# Fitting a nanobody to the mixed surface of MazF

How can one binder cover hydrophobic side chains while satisfying the charges and hydroxyl groups beside them? This site on the growth inhibitor MazF, from Euryarchaeota, poses that problem: its strands mix nonpolar and charged residues, and its loops carry serines and threonines.

The target sequence: MRRSRGDIWFVDLADARGHEQSGLRPAVVLAVSHGGMTIVVPLTTTPAAFSFPHTHGIERSSQNGLSSNSAALVFQIVALSQDRFVRKIGRCSVEDMEAIRVLLKDLLLLE

The starting nanobody: DVQLVESGGGLVQPGGSLRLSCAASESISDDDPSAWYRQGPGEQRELVAVIDPGGEITYADSVKGRFTISRDNAKNMVYLLMSNLRPEDTAVYYCNRGENVPWGQGTQVTVSS

The two are predicted to dock like this:
Amino acid sequence: MRRSRGDIWFVDLADARGHEQSGLRPAVVLAVSHGGMTIVVPLTTTPAAFSFPHTHGIERSSQNGLSSNSAALVFQIVALSQDRFVRKIGRCSVEDMEAIRVLLKDLLLLE
Amino acid sequence: DVQLVESGGGLVQPGGSLRLSCAASESISDDDPSAWYRQGPGEQRELVAVIDPGGEITYADSVKGRFTISRDNAKNMVYLLMSNLRPEDTAVYYCNRGENVPWGQGTQVTVSS
Repeated sequence: MRRSRGDIWFVDLADARGHEQSGLRPAVVLAVSHGGMTIVVPLTTTPAAFSFPHTHGIERSSQNGLSSNSAALVFQIVALSQDRFVRKIGRCSVEDMEAIRVLLKDLLLLE
Repeated sequence: DVQLVESGGGLVQPGGSLRLSCAASESISDDDPSAWYRQGPGEQRELVAVIDPGGEITYADSVKGRFTISRDNAKNMVYLLMSNLRPEDTAVYYCNRGENVPWGQGTQVTVSS
């Protein structure tokens, strides 16, 4: 299955990346690279996350496929191999993608 | 704290069947996916089957057509019916009930003649 910027996928984070809680969660696709790596921002429903710097709240909708309002954890941007992508559930809105872009520019000190 | 207890594993001959169960100590949100993972000797934990909040089911290619995931949210249960078992299905099986629910101890499945 092909991944595209703006997609939201369930991804498998049950890996050895240190202290992260393992399991399935939605993620927004930001970039697909050669070699099967895909850069994503994971989402969480943990209430405390909505108040952290560099997070963006995304309301569930039929288009994005989220079952609950979620927070995009922009500071946890990560590259995942294609075998981590379980199922596409929807697409992120233009407005939410722009909000994520703004937070990335701030986090990474880009112009 | 929600706790998960997997059960139903055991020793079985090739071609046999087992039904795994996953009990949660408290109600789990309908908004979280439910999944089974397994970990063979010397291997990393791998995804076997998922049922997402909308009811869509995904299986690993290695188990498609042989395993069936189901859930009963009223009873806080997730099941894995395993049929036509093969030696390569030997592993500790773990359920997962969402990002905020710790893993249980797992249940051992051993497929051997």

All structures and binding effects here are computed predictions, with no experimental measurement behind them. Each step modifies the baseline, the best design so far. Numbering is sequential along each chain rather than by antibody convention.

## Step 1

What does P53N+N96R, in CDR2 and CDR3, do? Predicted affinity holds about level, so the baseline stays. P53 rests against target F10 and S67, which asparagine only grazes, and position 96 remains marginal. Elsewhere, E99 gains contact with target R25, while N100 loses its hydrogen bond to target T46.

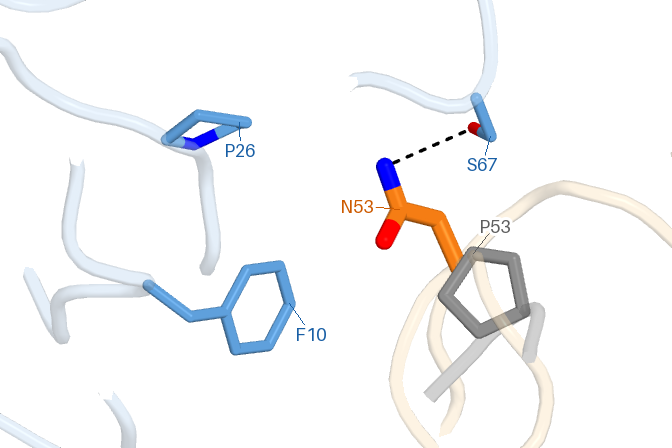
P53N near target F10, P26 and S67, with the old side chain gray, the new one orange and target residues blue. Each close-up shows one of several predicted models, with close polar atoms joined by dashes; a bond that most other predictions lack is treated as absent in the text.

## Step 2

How does V50Y+P102D fare? It scores below the baseline. V50 in CDR2 lies against target L24, whereas P102 has no steady partner. The variant cannot be placed reliably, so crowding by the larger tyrosine is only a guess.

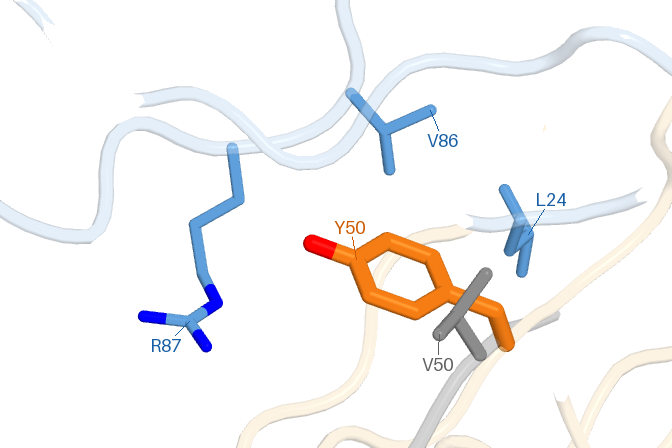
V50Y beside target L24, V86 and R87.

## Step 3

And V50Q+N100L? Predicted affinity falls, and the binding geometry is uncertain. Glutamine brings a polar amide to a hydrophobic contact with target L24, while leucine lacks the amide of N100, which hydrogen-bonds to target T46. Either mismatch could matter.

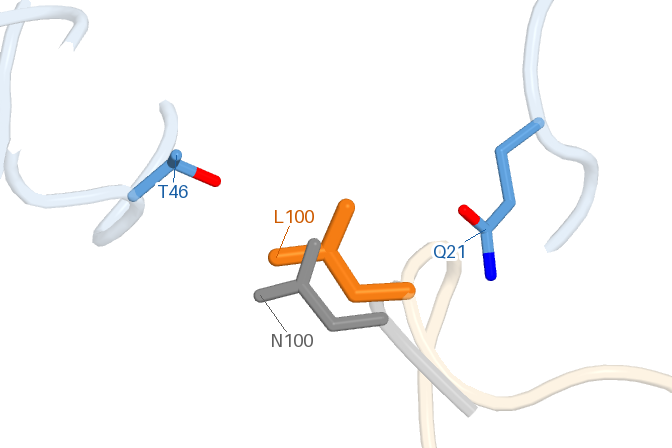
N100L, overlaid on the earlier pose, with target Q21 and T46.

## Step 4

What follows from D31H+E56I, which removes two negative charges? Predicted affinity rises, and this becomes the baseline. In CDR1, H31 keeps hydrogen bonds to target S67 and S68 and adds one to the S67 backbone. In CDR2, I56 lies against target R87 as glutamate did. E99 also gains contact with target R25, but neither substitution can be credited alone.

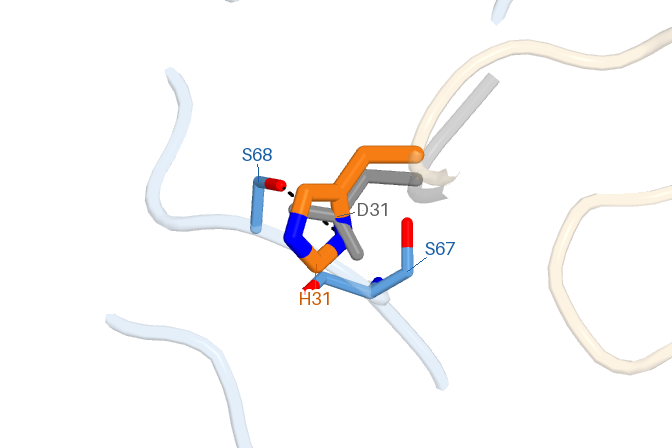
D31H with target S67 and S68.

## Step 5

Where does D52S+E99P land? Far below the baseline, with no dependable placement. D52 touches target F10 and forms a salt bridge with R87. E99, in CDR3, pairs with target R25 and hydrogen-bonds to T44 and the T45 backbone. Losing both carboxylates plausibly removes two anchors.

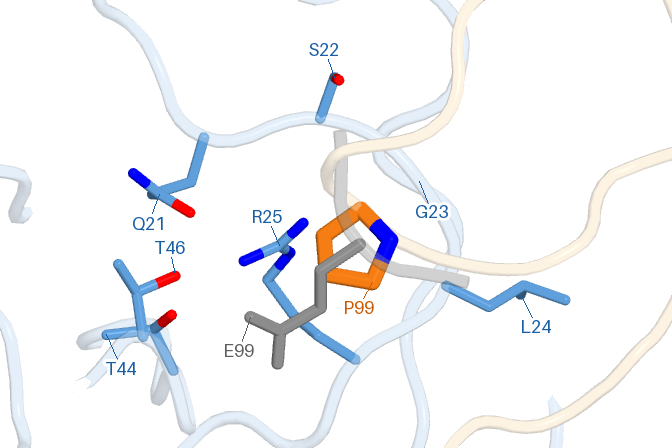
E99P, overlaid on the earlier pose, near target R25, T44 and T46.

## Step 6

What about P33W+E99A? It is expected to reduce affinity sharply, and no clear binding mode emerges. P33 in CDR1 nestles against target F10 and L24, where tryptophan may be too large. Alanine, meanwhile, cannot reproduce the salt bridge of E99.

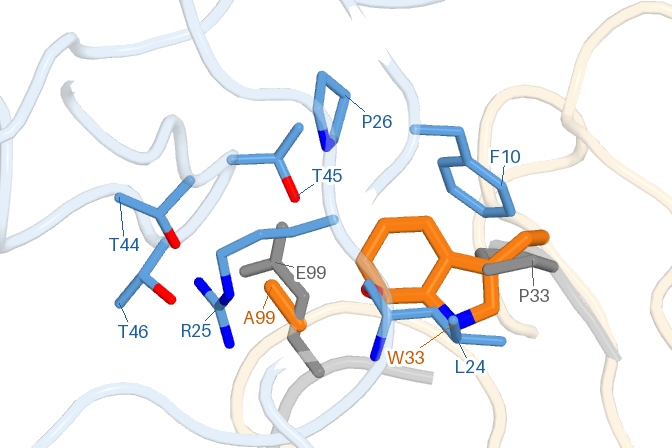
E99A and P33W with target F10, L24, R25 and T44.

## Step 7

How much does V50I+T58S matter? The variant underperforms badly in silico and has no trustworthy pose. V50 meets target L24, and T58 meets target V86. Adding one carbon and removing another may upset a close fit, though these contacts hardly explain so large a loss.

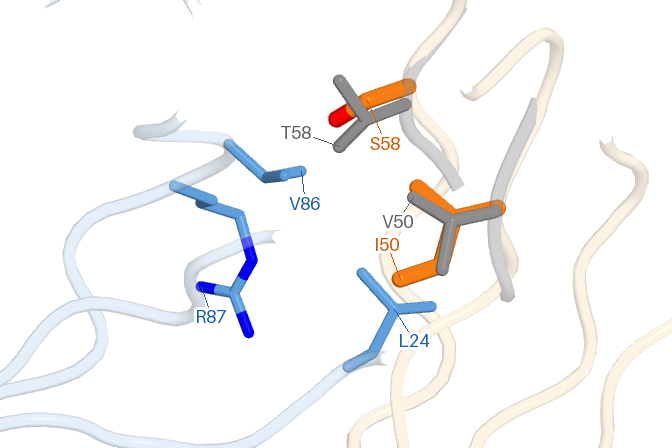
V50I and T58S with target L24, V86 and R87.

## Step 8

What comes of I56G+E99P? Predicted affinity falls steeply, leaving the orientation unresolved. Glycine removes the side chain lying against target R87, and proline again removes the carboxylate facing target R25. Both may also alter loop shape, since glycine loosens a backbone and proline restricts it.

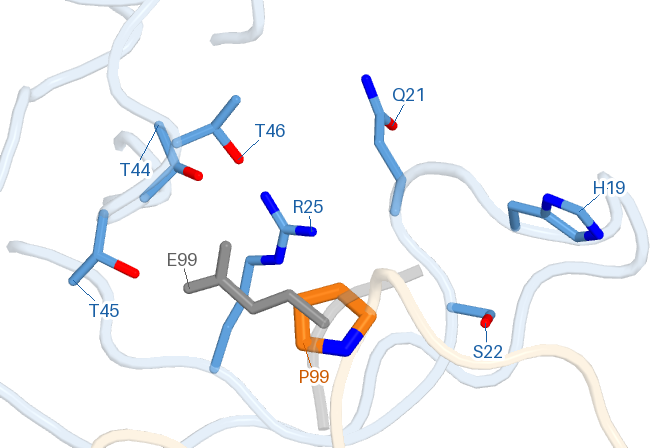
E99P near target R25, T44, T45 and T46.

## Step 9

How does H31Y+T58M compare? It scores far below the baseline. H31 hydrogen-bonds to target S67 and S68, and T58 sits against target V86. Both replacements are bulkier and might not fit, but there is no reliable model to confirm this.

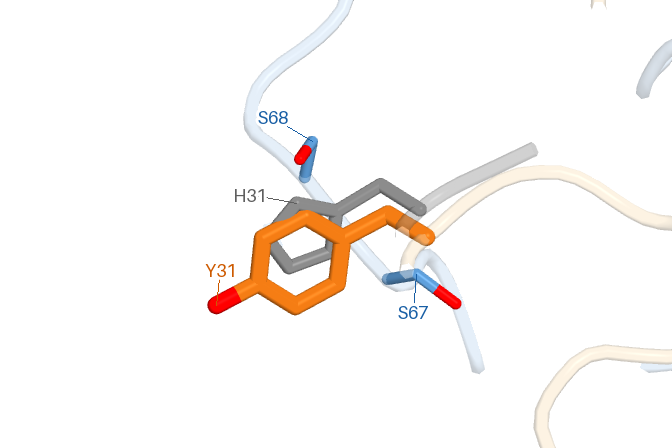
H31Y with target S67 and S68.

## Step 10

What happens with P53K+T58D in CDR2? Predicted affinity is essentially unchanged, and the pair is set aside. D58 keeps contact with target V86 and adds a salt bridge to R87. However, K53 loses target F10 and only brushes S67, and H31 loses its bond to that serine's backbone. The gains and losses may cancel.

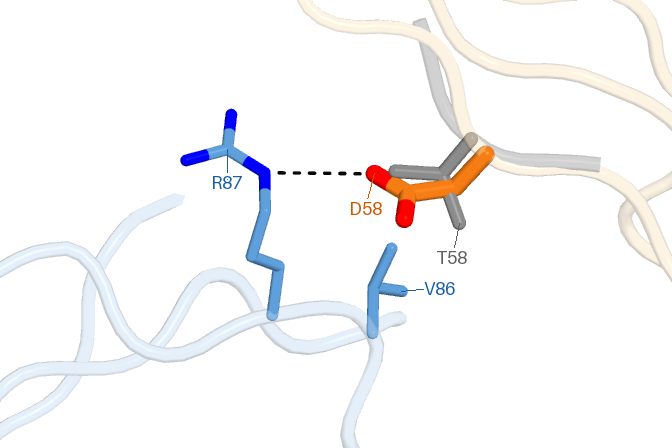
T58D with target V86 and R87.

## Step 11

What is the effect of D32Q+G54K? It outperforms the baseline in silico and replaces it. D32 has no steady partner, but Q32 hydrogen-bonds to target T45, and E99 gains a bond to the same threonine. K54 merely skims target G65. The longer, neutral glutamine may suit this polar loop, although lysine could contribute too.

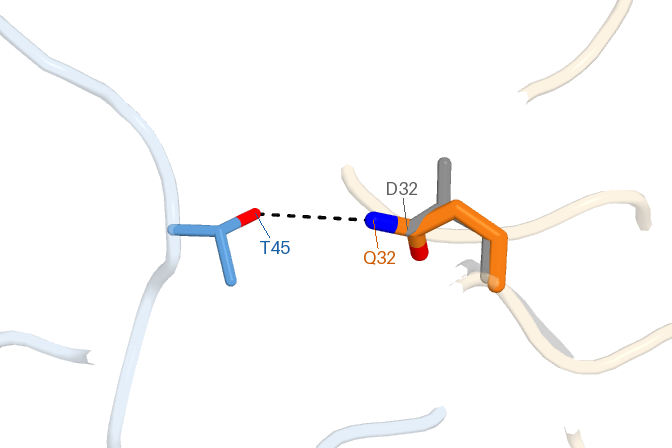
D32Q with target T45.

## Step 12

And H31L+G98H? Predicted affinity decreases greatly, with no convincing complex. H31 bonds to the backbone of target S67, and leucine has no polar side chain to offer. G98 in CDR3 lies just within reach of target G23, where there may be little room for histidine.

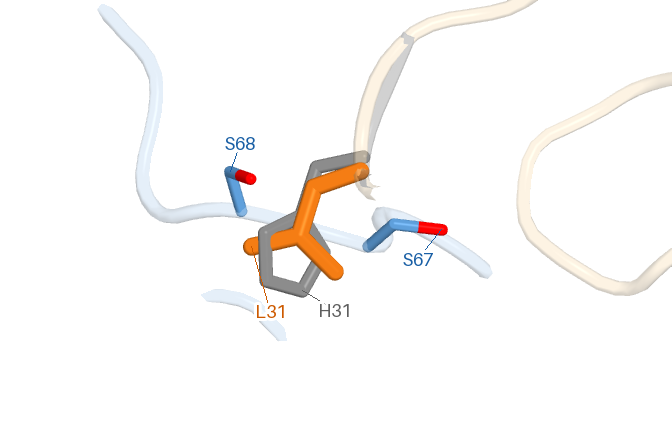
H31L with target S67 and S68.

## Step 13

Where does I56L+E99G score? Far below the baseline, without a settled pose. Leucine keeps a hydrophobic group at the position facing target R87, but glycine removes the side chain engaging target R25, T44 and T45. Every variant lacking E99 has fared very poorly, which implicates that glutamate, though it is never changed alone.

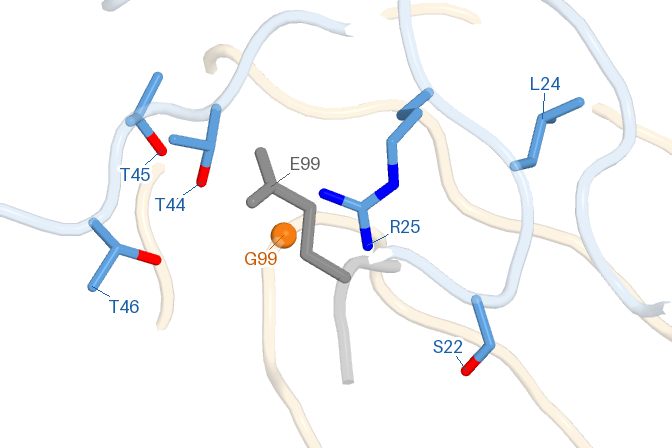
E99G near target R25, T44 and T45.

## Step 14

What does H31L+I57T give? It roughly ties in silico, so the baseline keeps H31 and I57. L31 makes only glancing contact with target S67 and S68, and position 57 has no steady partner either way. The histidine's hydrogen bond thus looks dispensable, making G98H the likelier problem in step 12.

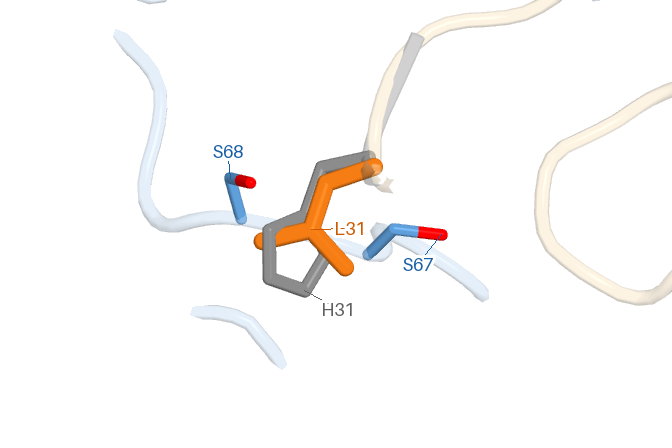
H31L beside target S67 and S68.

## Step 15

What results from S29D+D30V in CDR1? Predicted affinity increases, and both substitutions join the baseline. Neither position touches MazF steadily before or after, so the contacts do not explain the gain.

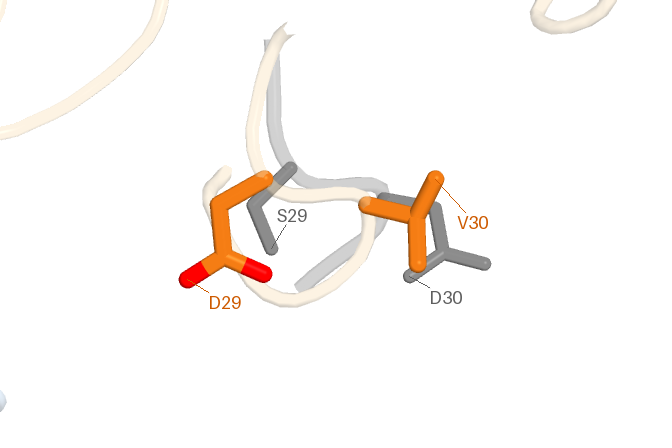
S29D and D30V, with no target residue close enough to draw.

## Step 16

How does A35T+P53S perform? It is expected to enhance affinity and is carried forward. A35 scarcely reaches target L24, whereas the larger threonine settles against it. S53 trades proline's contacts with target F10 and S67 for a hydrogen bond to S67, which neither asparagine nor lysine made. Framework L47 also regains contact with target V86. Either substitution could be responsible.

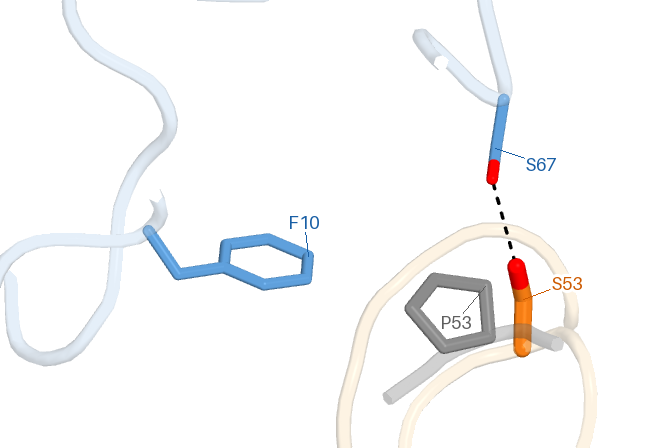
P53S with target F10 and S67.

## Step 17

What about V50I+I56E? It scores below the baseline. I50 touches target V86 as well as L24, E56 replaces isoleucine's packing against target R87 with a salt bridge, and T58 gains a hydrogen bond to that arginine. These added contacts do not explain the loss. Crowding or the cost of desolvating glutamate might.

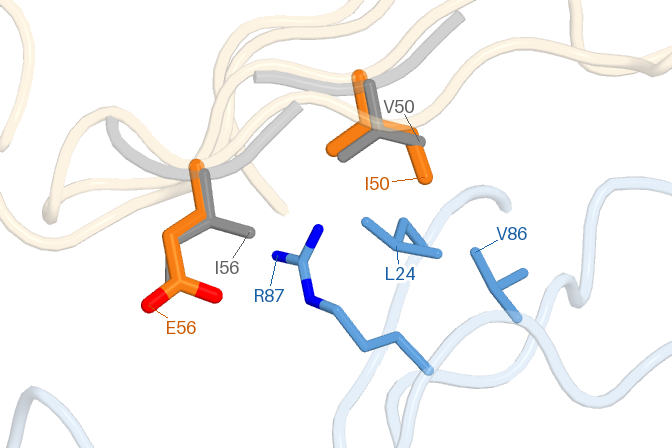
V50I and I56E with target L24, V86 and R87.

## What MazF asks of a binder

The best design comes from step 16 and carries S29D+D30V+D31H+D32Q+A35T+P53S+G54K+E56I. It scores far above the starting nanobody, and its interface is predicted with moderate confidence.

Its sequence: DVQLVESGGGLVQPGGSLRLSCAASESIDVHQPSTWYRQGPGEQRELVAVIDSKGIITYADSVKGRFTISRDNAKNMVYLLMSNLRPEDTAVYYCNRGENVPWGQGTQVTVSS

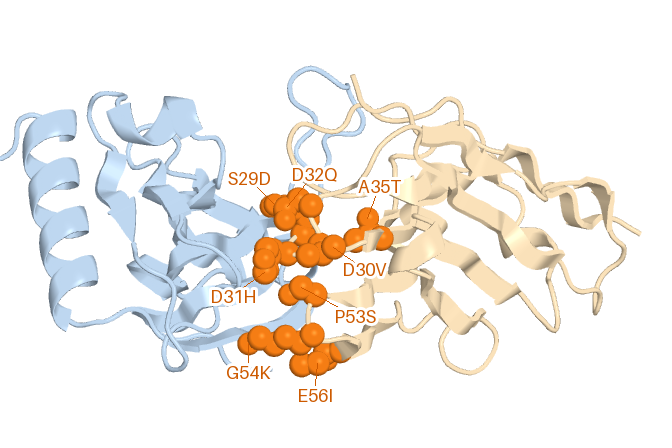
The final complex, with MazF pale blue, the nanobody pale orange and side chains that differ from the start as orange spheres.

The predictions favor a carboxylate at binder position 99, pairing with target R25 and hydrogen-bonding to T44 and T45. Neutral polar groups serve the target's loops: binder Q32, N100 and S53 bond to target T45, T46 and S67, respectively. Binder D52 supplies a salt bridge to target R87, and framework Y37 hydrogen-bonds to target D12.

Over the hydrophobic target residues F10, L24 and V86, the models favor modestly sized side chains: binder P33, T35, L47, V50 and T58. At binder position 56, isoleucine is in the better design in both comparisons with glutamate, despite the neighboring arginine.

The predictions argue against removing E99, replacing V50 or adding bulk at binder positions 33 and 98. Because substitutions always come in pairs here, each of these preferences remains an inference.